The starting design was a 117-residue nanobody (VHH) set against a largely helical surface of a DUF1476 domain-containing protein from Kiloniella.

Target sequence: MTTAFNELEKAHENKFQHDLELQFRAKARRNHMVGLWAAELLGLKNGEAHRYAEELVGLHIKDTGWQQIHQRILSDFSHRGVQKSAHQIERTIHELMAEADYQIRNA

Starting nanobody: EVQLVESGGGLVQPGGSLRLSCAASGGDTDLIRMGWFRQAPGKEREFVAAILTVLSSTAYADSVKGRFTISADNSKNTAYLQMNSLKPEDTAVYYCAKRLVNSVVDWGQGTLVTVSS

Predicted complex (target, then binder):
Amino acid sequence: MTTAFNELEKAHENKFQHDLELQFRAKARRNHMVGLWAAELLGLKNGEAHRYAEELVGLHIKDTGWQQIHQRILSDFSHRGVQKSAHQIERTIHELMAEADYQIRNA
Amino acid sequence: EVQLVESGGGLVQPGGSLRLSCAASGGDTDLIRMGWFRQAPGKEREFVAAILTVLSSTAYADSVKGRFTISADNSKNTAYLQMNSLKPEDTAVYYCAKRLVNSVVDWGQGTLVTVSS
């Protein structure tokens, strides 16, 4: 019984740490894809698009929610005349979180 | 709420080419994950091609690989299927679809492609 309890406790701890890693990777993946989507609409290409996406990944690493990414994109779209509402940007962020979760879990 | 409208179908001789377009309008017009499917008379609808636009990641059915190319342009809310080296076996109604992971959420009305001498 003691050995079985120890193995169950170790399994729960390993799953918790694994889940935290998956969440971190999924957020980074989401922000990268969101950045590439936004870069396309901003007219950025190739290396510029990837630099923009990496900037958004960097913002999220500061342990802020998706709202900081949302505000950055909203500001950039407004500045460049991209016609997307705050709601449309939020919807895309949420759709890409689901895609990122899928990719991370099935990679 | 999103409306998907295919165009570009028609009659073409074997070996010919067609480009299909799928324009999104109305609700959520952002093209994140898109696909093309086709249905020949008397057959089940089958997968043709898919794209995850933000990564330009594509997948193709074996029967069309090397001949068909899927693409998308989010600035125009339009997805495309370039079909080259067409064969009579490609005759079908072609549908575009907007997808979420593991499901299709919206279908277009279809466009007929006929490949015949």

All structures and binding effects described here were computed, and none was measured. Numbering runs sequentially along each chain, without an antibody scheme, and residues belong to the nanobody unless marked as the target's.

In CDR1, D28 lay against target R91, near the like charge of target E95. D30 reached target W37, K84 and T92, I32 rested on target E95 and L96, and R33 formed a salt bridge with target E99. In CDR2, L52 also met target E99, V54 covered target M33 and W37, and L55 leaned on target M33. CDR3 placed K98 and L100 at target E95, and V101 at target E99 and Y102. Framework residues D73 and N74 sat beside target E40. This design was the first running best.

## Candidate 1: L55R

The swap put arginine in place of the CDR2 leucine resting on target M33. Predicted affinity was lower, and the starting design stayed. No reliable pose emerged, but a charged side chain is plausibly a poor partner for a nonpolar methionine.

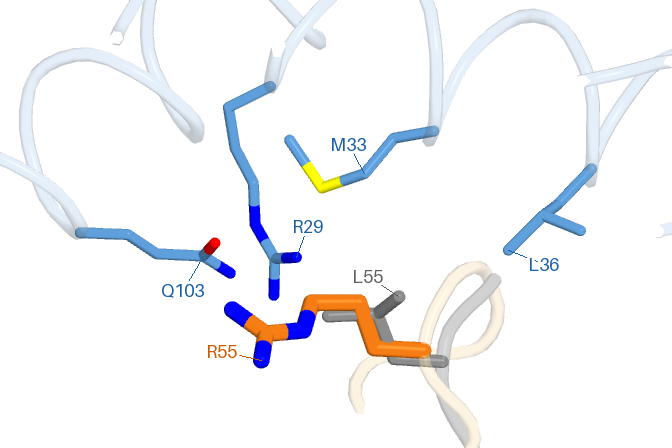
L55R laid onto the earlier pose, with the old side chain gray, the new one orange, and target R29, M33, L36 and Q103 blue. The close-ups each come from a single predicted structure, whose polar contacts are dashed; the description keeps to bonds found in a majority of the models.

## Candidate 2: K98H+N102S

In CDR3, K98 formed a salt bridge with target E95, while N102 had no consistent partner. Predicted affinity was essentially unchanged, and neither swap was kept. H98 only grazed target F5, and S102 stayed free. The pose shifted, bringing T29 onto target R91 and T92 and removing the framework contacts at target E40, so gains may have offset losses.

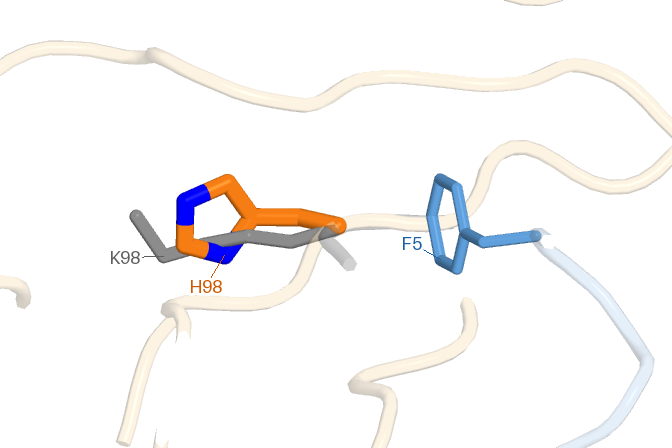
K98H near target F5, with the old binder laid onto the new pose.

## Candidate 3: D30V

D30 in CDR1 lay against target W37, hydrogen-bonded to target W37 and T92, and paired with the charge of target K84. With valine there, predicted affinity was much higher, and this became the running best.

V30 settled against target Q88 and R91. D28 moved from target R91 to target H87, away from the like charge of target E95. N74 gained a hydrogen bond to target E40, and N102 met target Y102. Burying an aspartate means stripping away its water, a cost its polar bonds may not have repaid. Valine avoids that cost and can rest on the carbon stems of long polar side chains.

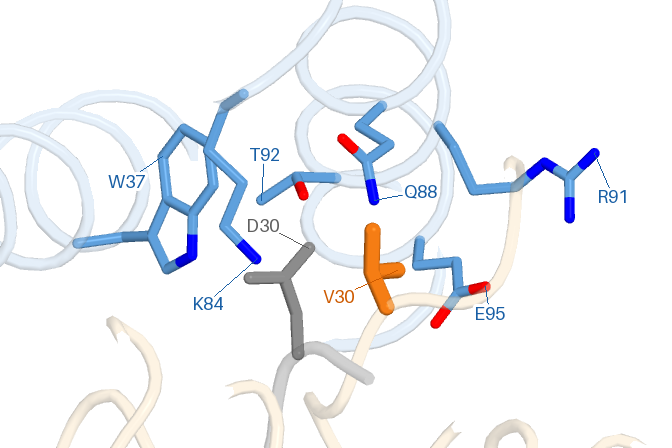
D30V among target W37, K84, Q88, R91, T92 and E95.

## Candidate 4: V54W+N102F

V54 nestled among target M33, L36, W37 and L96, and N102 touched and hydrogen-bonded to target Y102. The pair gave much lower predicted affinity and was dropped. The model could not place the binder with confidence. Tryptophan may have crowded the hydrophobic patch, and phenylalanine lacks asparagine's polar amide, but the effects could not be separated.

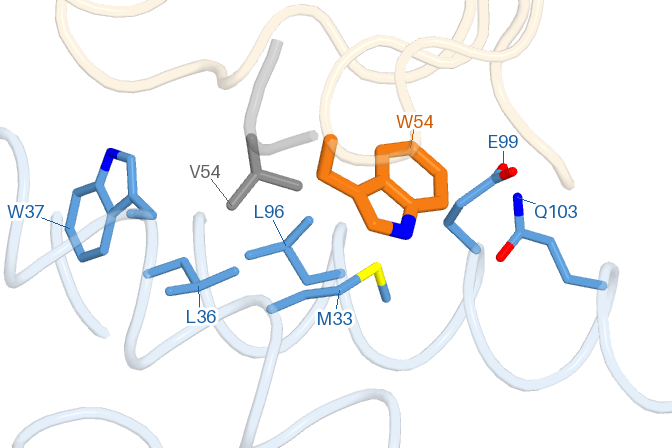
V54W beside target M33, L36, W37 and L96.

## Candidate 5: G27D+L100S

G27 in CDR1 made a backbone hydrogen bond to target Q88, whereas L100 in CDR3 had no lasting contact in the running best. Predicted affinity came out far lower, so both residues stayed. The backbone bond at D27 went to target R91 instead, S100 found no partner, and N102 lost its packing against target Y102. These modest changes do not clearly explain so large a loss.

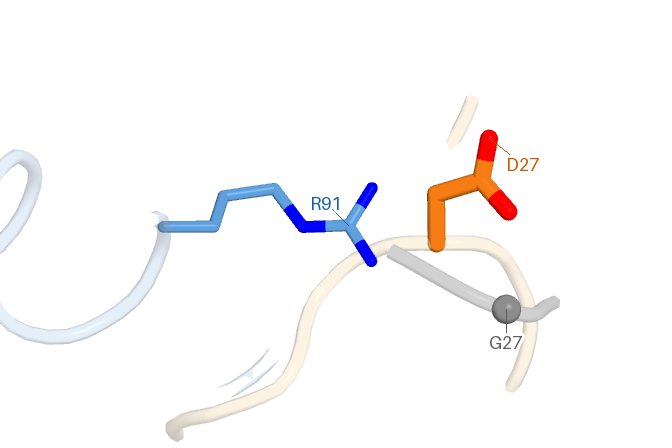
G27D near target R91, with the old binder laid onto the new pose.

## Candidate 6: R33F+L52P

Both R33 and L52 pressed against target E99, the arginine adding a salt bridge. Replacing them left predicted affinity much lower, and the candidate was discarded without a dependable pose. Phenylalanine cannot pair with a negative charge, and proline may have distorted CDR2. Either could have been responsible.

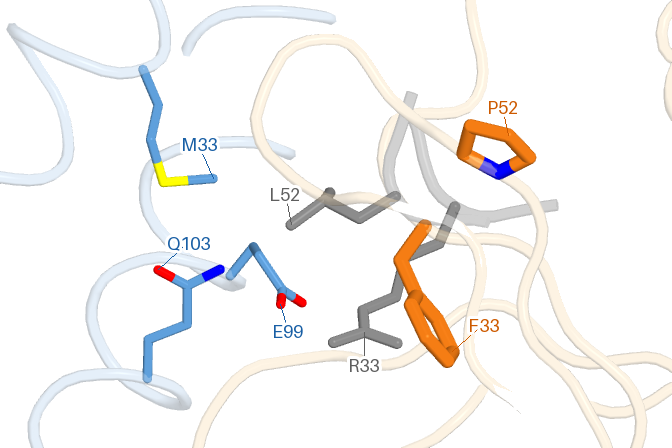
R33F+L52P with target M33, E99 and Q103.

## Candidate 7: L55A

This swap shortened the leucine on target M33 to a methyl side chain. Predicted affinity was far lower, and leucine was retained. A55 made no stable contact, and although D28 returned to target R91, that did not compensate. Leucine's reach to the methionine probably mattered.

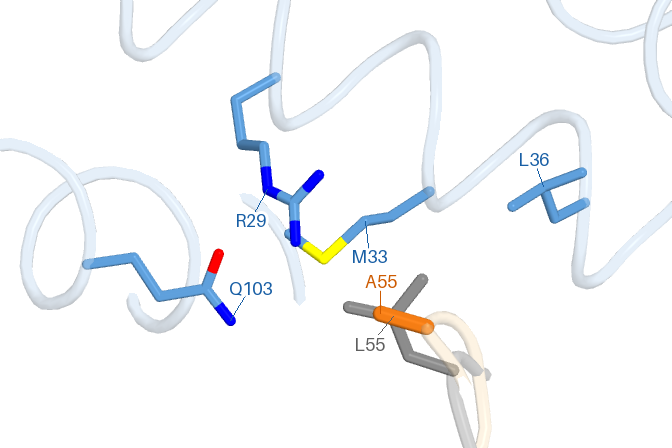
L55A with target R29, M33, L36 and Q103.

## Candidate 8: G27N+I32R

Within CDR1, G27 had its backbone bond to target Q88 and I32 lay on target L96. Much lower predicted affinity ruled the candidate out, and its placement was uncertain. A long, charged arginine may have fitted badly against the target leucine, though G27N could also have contributed.

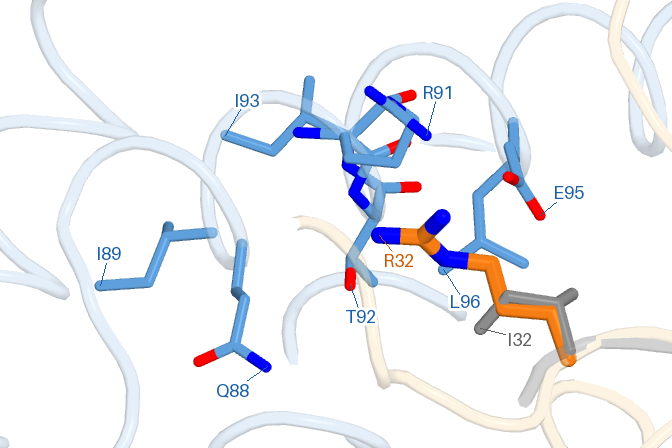
I32R laid onto the earlier pose, near target R91, T92, E95 and L96.

## Candidate 9: L100R

Arginine replaced L100, which had no persistent contact with the target. The result was far lower predicted affinity, and the swap was set aside. With no trustworthy pose, contacts cannot explain the loss. Evidently, adding a positive charge near target E95 did not guarantee a useful salt bridge.

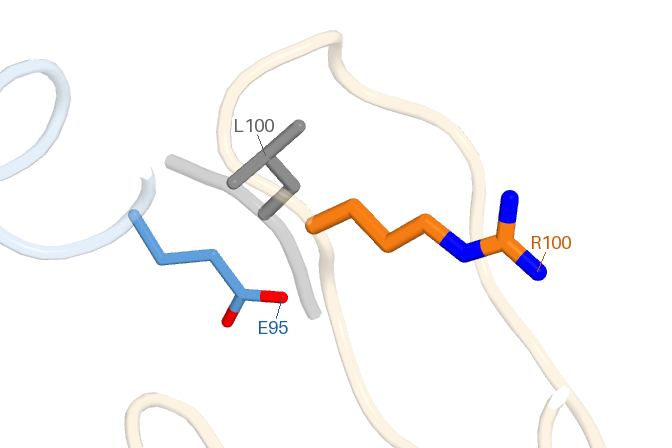
L100R laid onto the earlier pose, near target E95.

## Candidate 10: L55F+N102E

L55 touched target M33, and N102 held target Y102 through packing and a hydrogen bond. Predicted affinity was much lower, leaving the running best in place. No clear binding pose was found. A rigid ring may not fit where leucine did, or the new charge in CDR3 may have been costly.

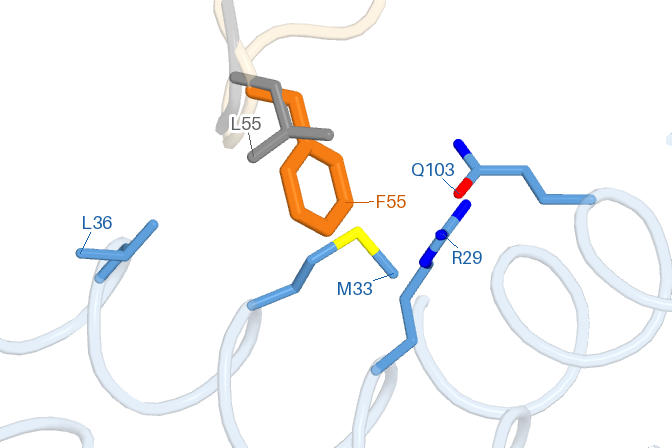
L55F laid onto the earlier pose, near target R29, M33, L36 and Q103.

## Candidate 11: V54M

Methionine replaced the valine sitting among target M33, L36, W37 and L96. This alone made predicted affinity far lower, so valine stayed. The pose was unresolved. Since both residues are nonpolar, the likely issue was shape, with the patch suiting a short, branched side chain over a long, flexible one.

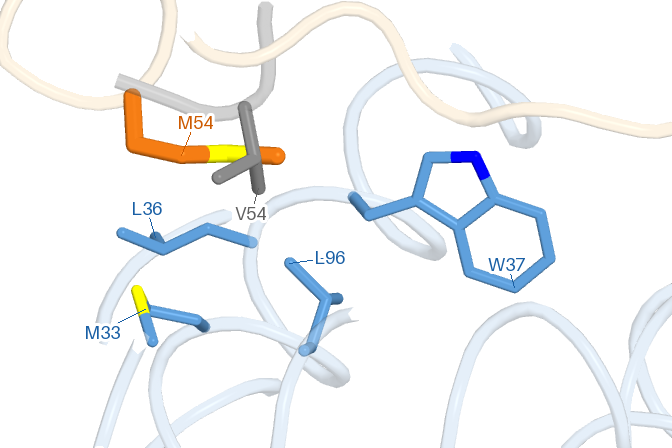
V54M among target M33, L36, W37 and L96.

## Candidate 12: G27L+L55I

Before these swaps, G27 made a backbone bond to target Q88 and L55 rested on target M33. Predicted affinity was lower, and neither was carried forward. L27 only brushed target Q88, and I55 made glancing contact with target M33, L36 and Q103. N102 also lost its packing on target Y102, suggesting a looser fit overall.

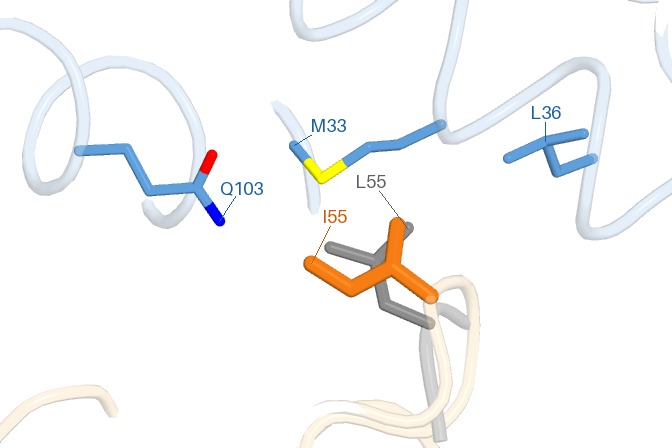
L55I beside target M33, L36 and Q103.

## Candidate 13: G27F+L52I

The glycine bonded to target Q88 became phenylalanine, and the leucine against target E99 became isoleucine. The candidate had much lower predicted affinity and was dropped. It lacked a convincing pose. Bulk in CDR1 or branching nearer the CDR2 backbone might have disturbed a loop.

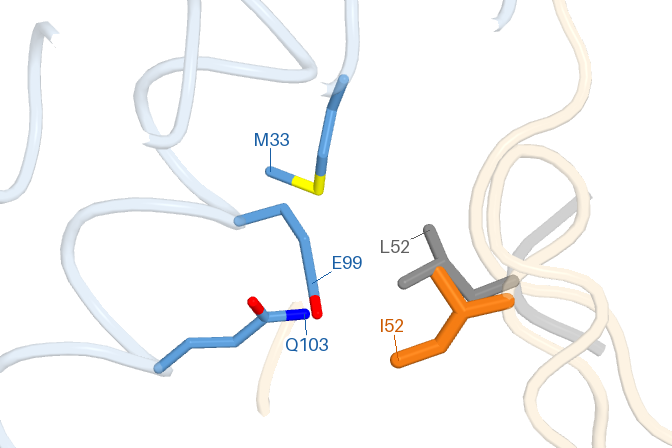
L52I with target M33, E99 and Q103.

## Candidate 14: V30I+L52W

V30 lay against target Q88 and R91, and L52 against target E99. Enlarging both gave far lower predicted affinity, and the running best stood. The binder could not be placed reliably. Crowding is a reasonable guess, although it could have arisen at either site.

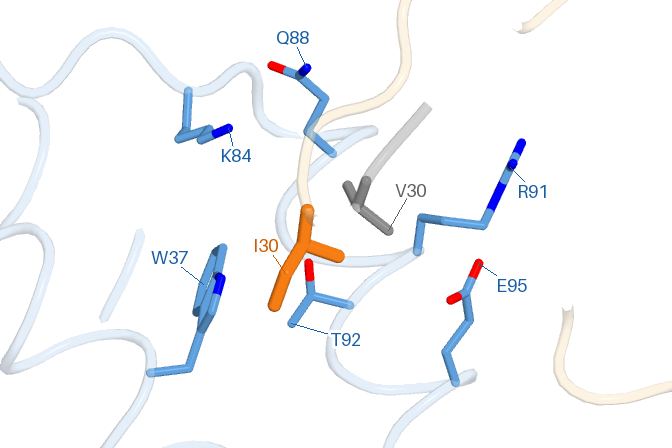
V30I laid onto the earlier pose, near target W37, Q88, R91 and T92.

## Candidate 15: D28G+T29V

In CDR1, D28 touched and hydrogen-bonded to target H87 and made a backbone bond to target R91, while T29 just skimmed target Q88. Predicted affinity was higher, and both swaps joined D30V in the running best.

G28 kept the backbone bond to target R91, and V29 made one to target Q88. Glycine's flexibility or the removal of a charge may have helped the loop settle against the helix, but neither swap was tested alone.

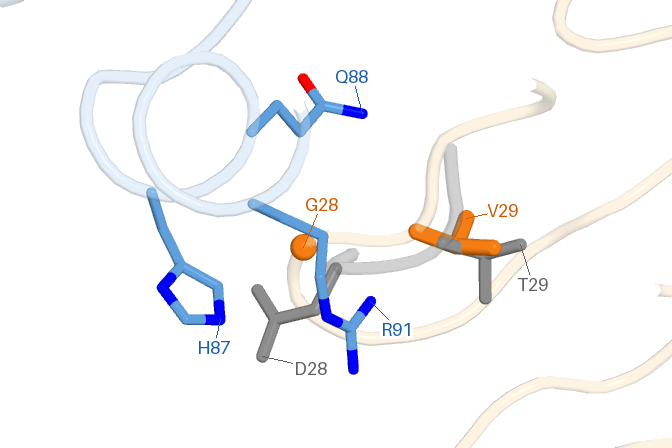
D28G+T29V beside target H87, Q88 and R91.

## Candidate 16: G28F+V101T

G28 had its backbone bond to target R91, and V101 in CDR3 sat on target A98 and Y102. With both replaced, predicted affinity was lower, and the pair was not kept. Neither new residue held a contact. V30 and I32 gained packing on target E95, but V30 left target Q88, V54 left target L96, and N74 lost a hydrogen bond to target E40. Reduced flexibility in CDR1 or added polarity in CDR3 may have unsettled the fit.

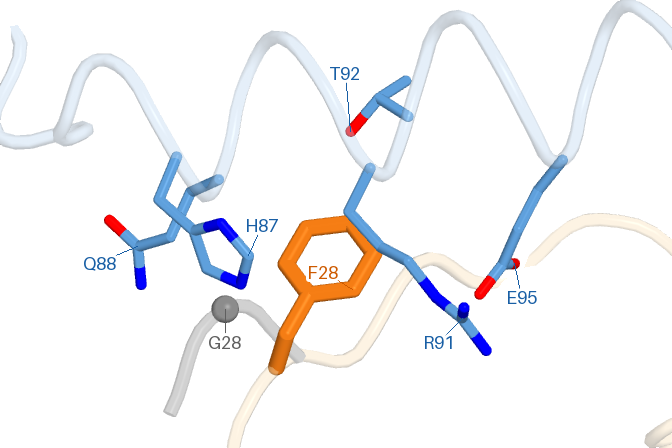
G28F near target H87, Q88, R91, T92 and E95.

## Candidate 17: V54A+L100V

In the running best, V54 contacted target M33, W37 and L96, and L100 now lay on target E95. Trimming both produced much lower predicted affinity, so both stayed as they were. No firm pose resulted. The shorter side chains may have left gaps at either site.

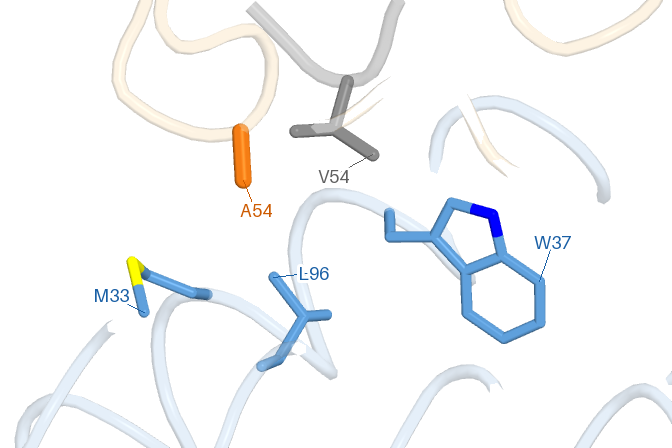
V54A among target M33, W37 and L96.

## Candidate 18: S56G

S56 in CDR2 had no regular partner on the target. Predicted affinity was far lower with glycine, and serine was retained. G56 made no steady contact either. I32 and R33 gained packing on target E99, but V54 lost target W37 and L96, and V30 lost target Q88. Serine may have helped maintain the loop shape that presented V54.

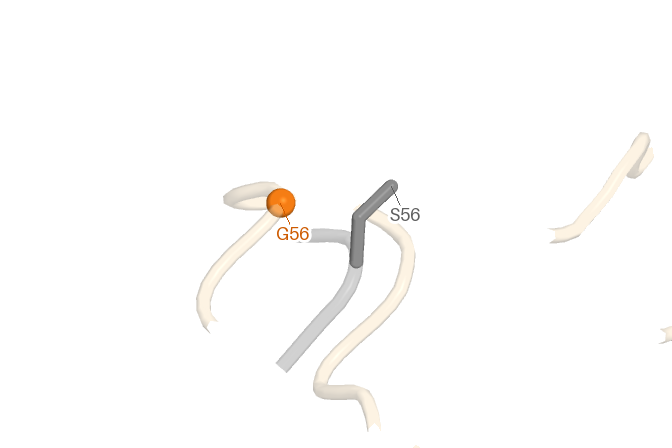
S56G, with no target residue close enough to be drawn.

## Candidate 19: I32T+S103R

I32 rested on target L96, while S103 in CDR3 had no settled contact. Together the swaps gave higher predicted affinity and were kept. T32 still touched target L96 and added a hydrogen bond to target E95, and R33 gained packing on target E99. R103 had no steady partner. Threonine's methyl and hydroxyl seem suited to this mixed nonpolar and charged spot, though an indirect contribution from R103 cannot be excluded.

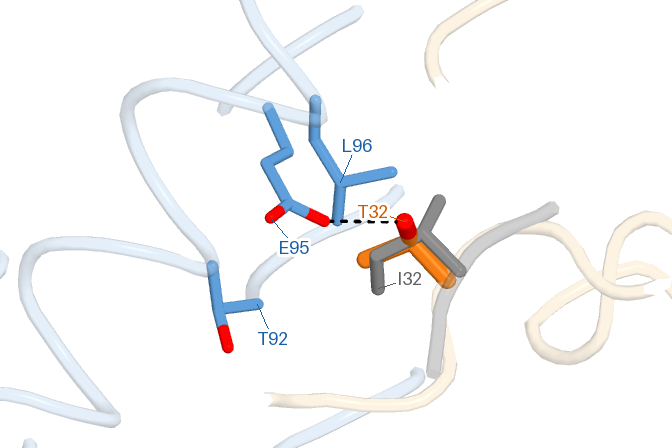
I32T beside target T92, E95 and L96.

## The final design and what the predictions favor

Candidate 19 was the overall best, carrying D28G+T29V+D30V+I32T+S103R. Its predicted affinity was much higher than the starting design's, and its interface was modelled with confidence.

Final nanobody: EVQLVESGGGLVQPGGSLRLSCAASGGGVVLTRMGWFRQAPGKEREFVAAILTVLSSTAYADSVKGRFTISADNSKNTAYLQMNSLKPEDTAVYYCAKRLVNRVVDWGQGTLVTVSS

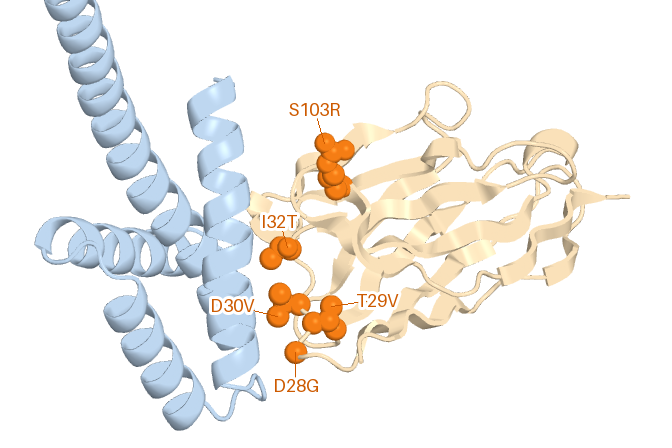
The final complex, with the target pale blue, the binder pale orange, and side chains that differ from the start as orange spheres.

In CDR1, the predictions favor compact residues lying close to the target's helix. The clearest case was valine over aspartate at position 30, against target Q88, R91 and T92. G27 and V29, on either side of a flexible G28, supplied backbone hydrogen bonds, and T32 served both target E95 and L96. Evidence for these other positions came only from paired swaps.

At the hydrophobic patch of target M33, W37 and L96, the predictions favor closely fitted aliphatic side chains: valine at 54 and leucine at 55, apparently supported by S56. The acidic target E99 and E95 were met by positive R33 and K98, with L52 and L100 packed alongside, although one candidate lost K98 with little predicted change. Nonpolar V101 and polar N102 engaged target Y102, and framework N74 and N77 added hydrogen bonds to target E40 and K84.

The predictions argue against lengthening V54, shortening L55, putting arginine at 55 or 100, or placing glycine at 56. Less directly, they disfavor replacing G27 or L52. They also caution against assuming that similar hydrophobic residues are interchangeable, or that a residue with no target contact is free to change.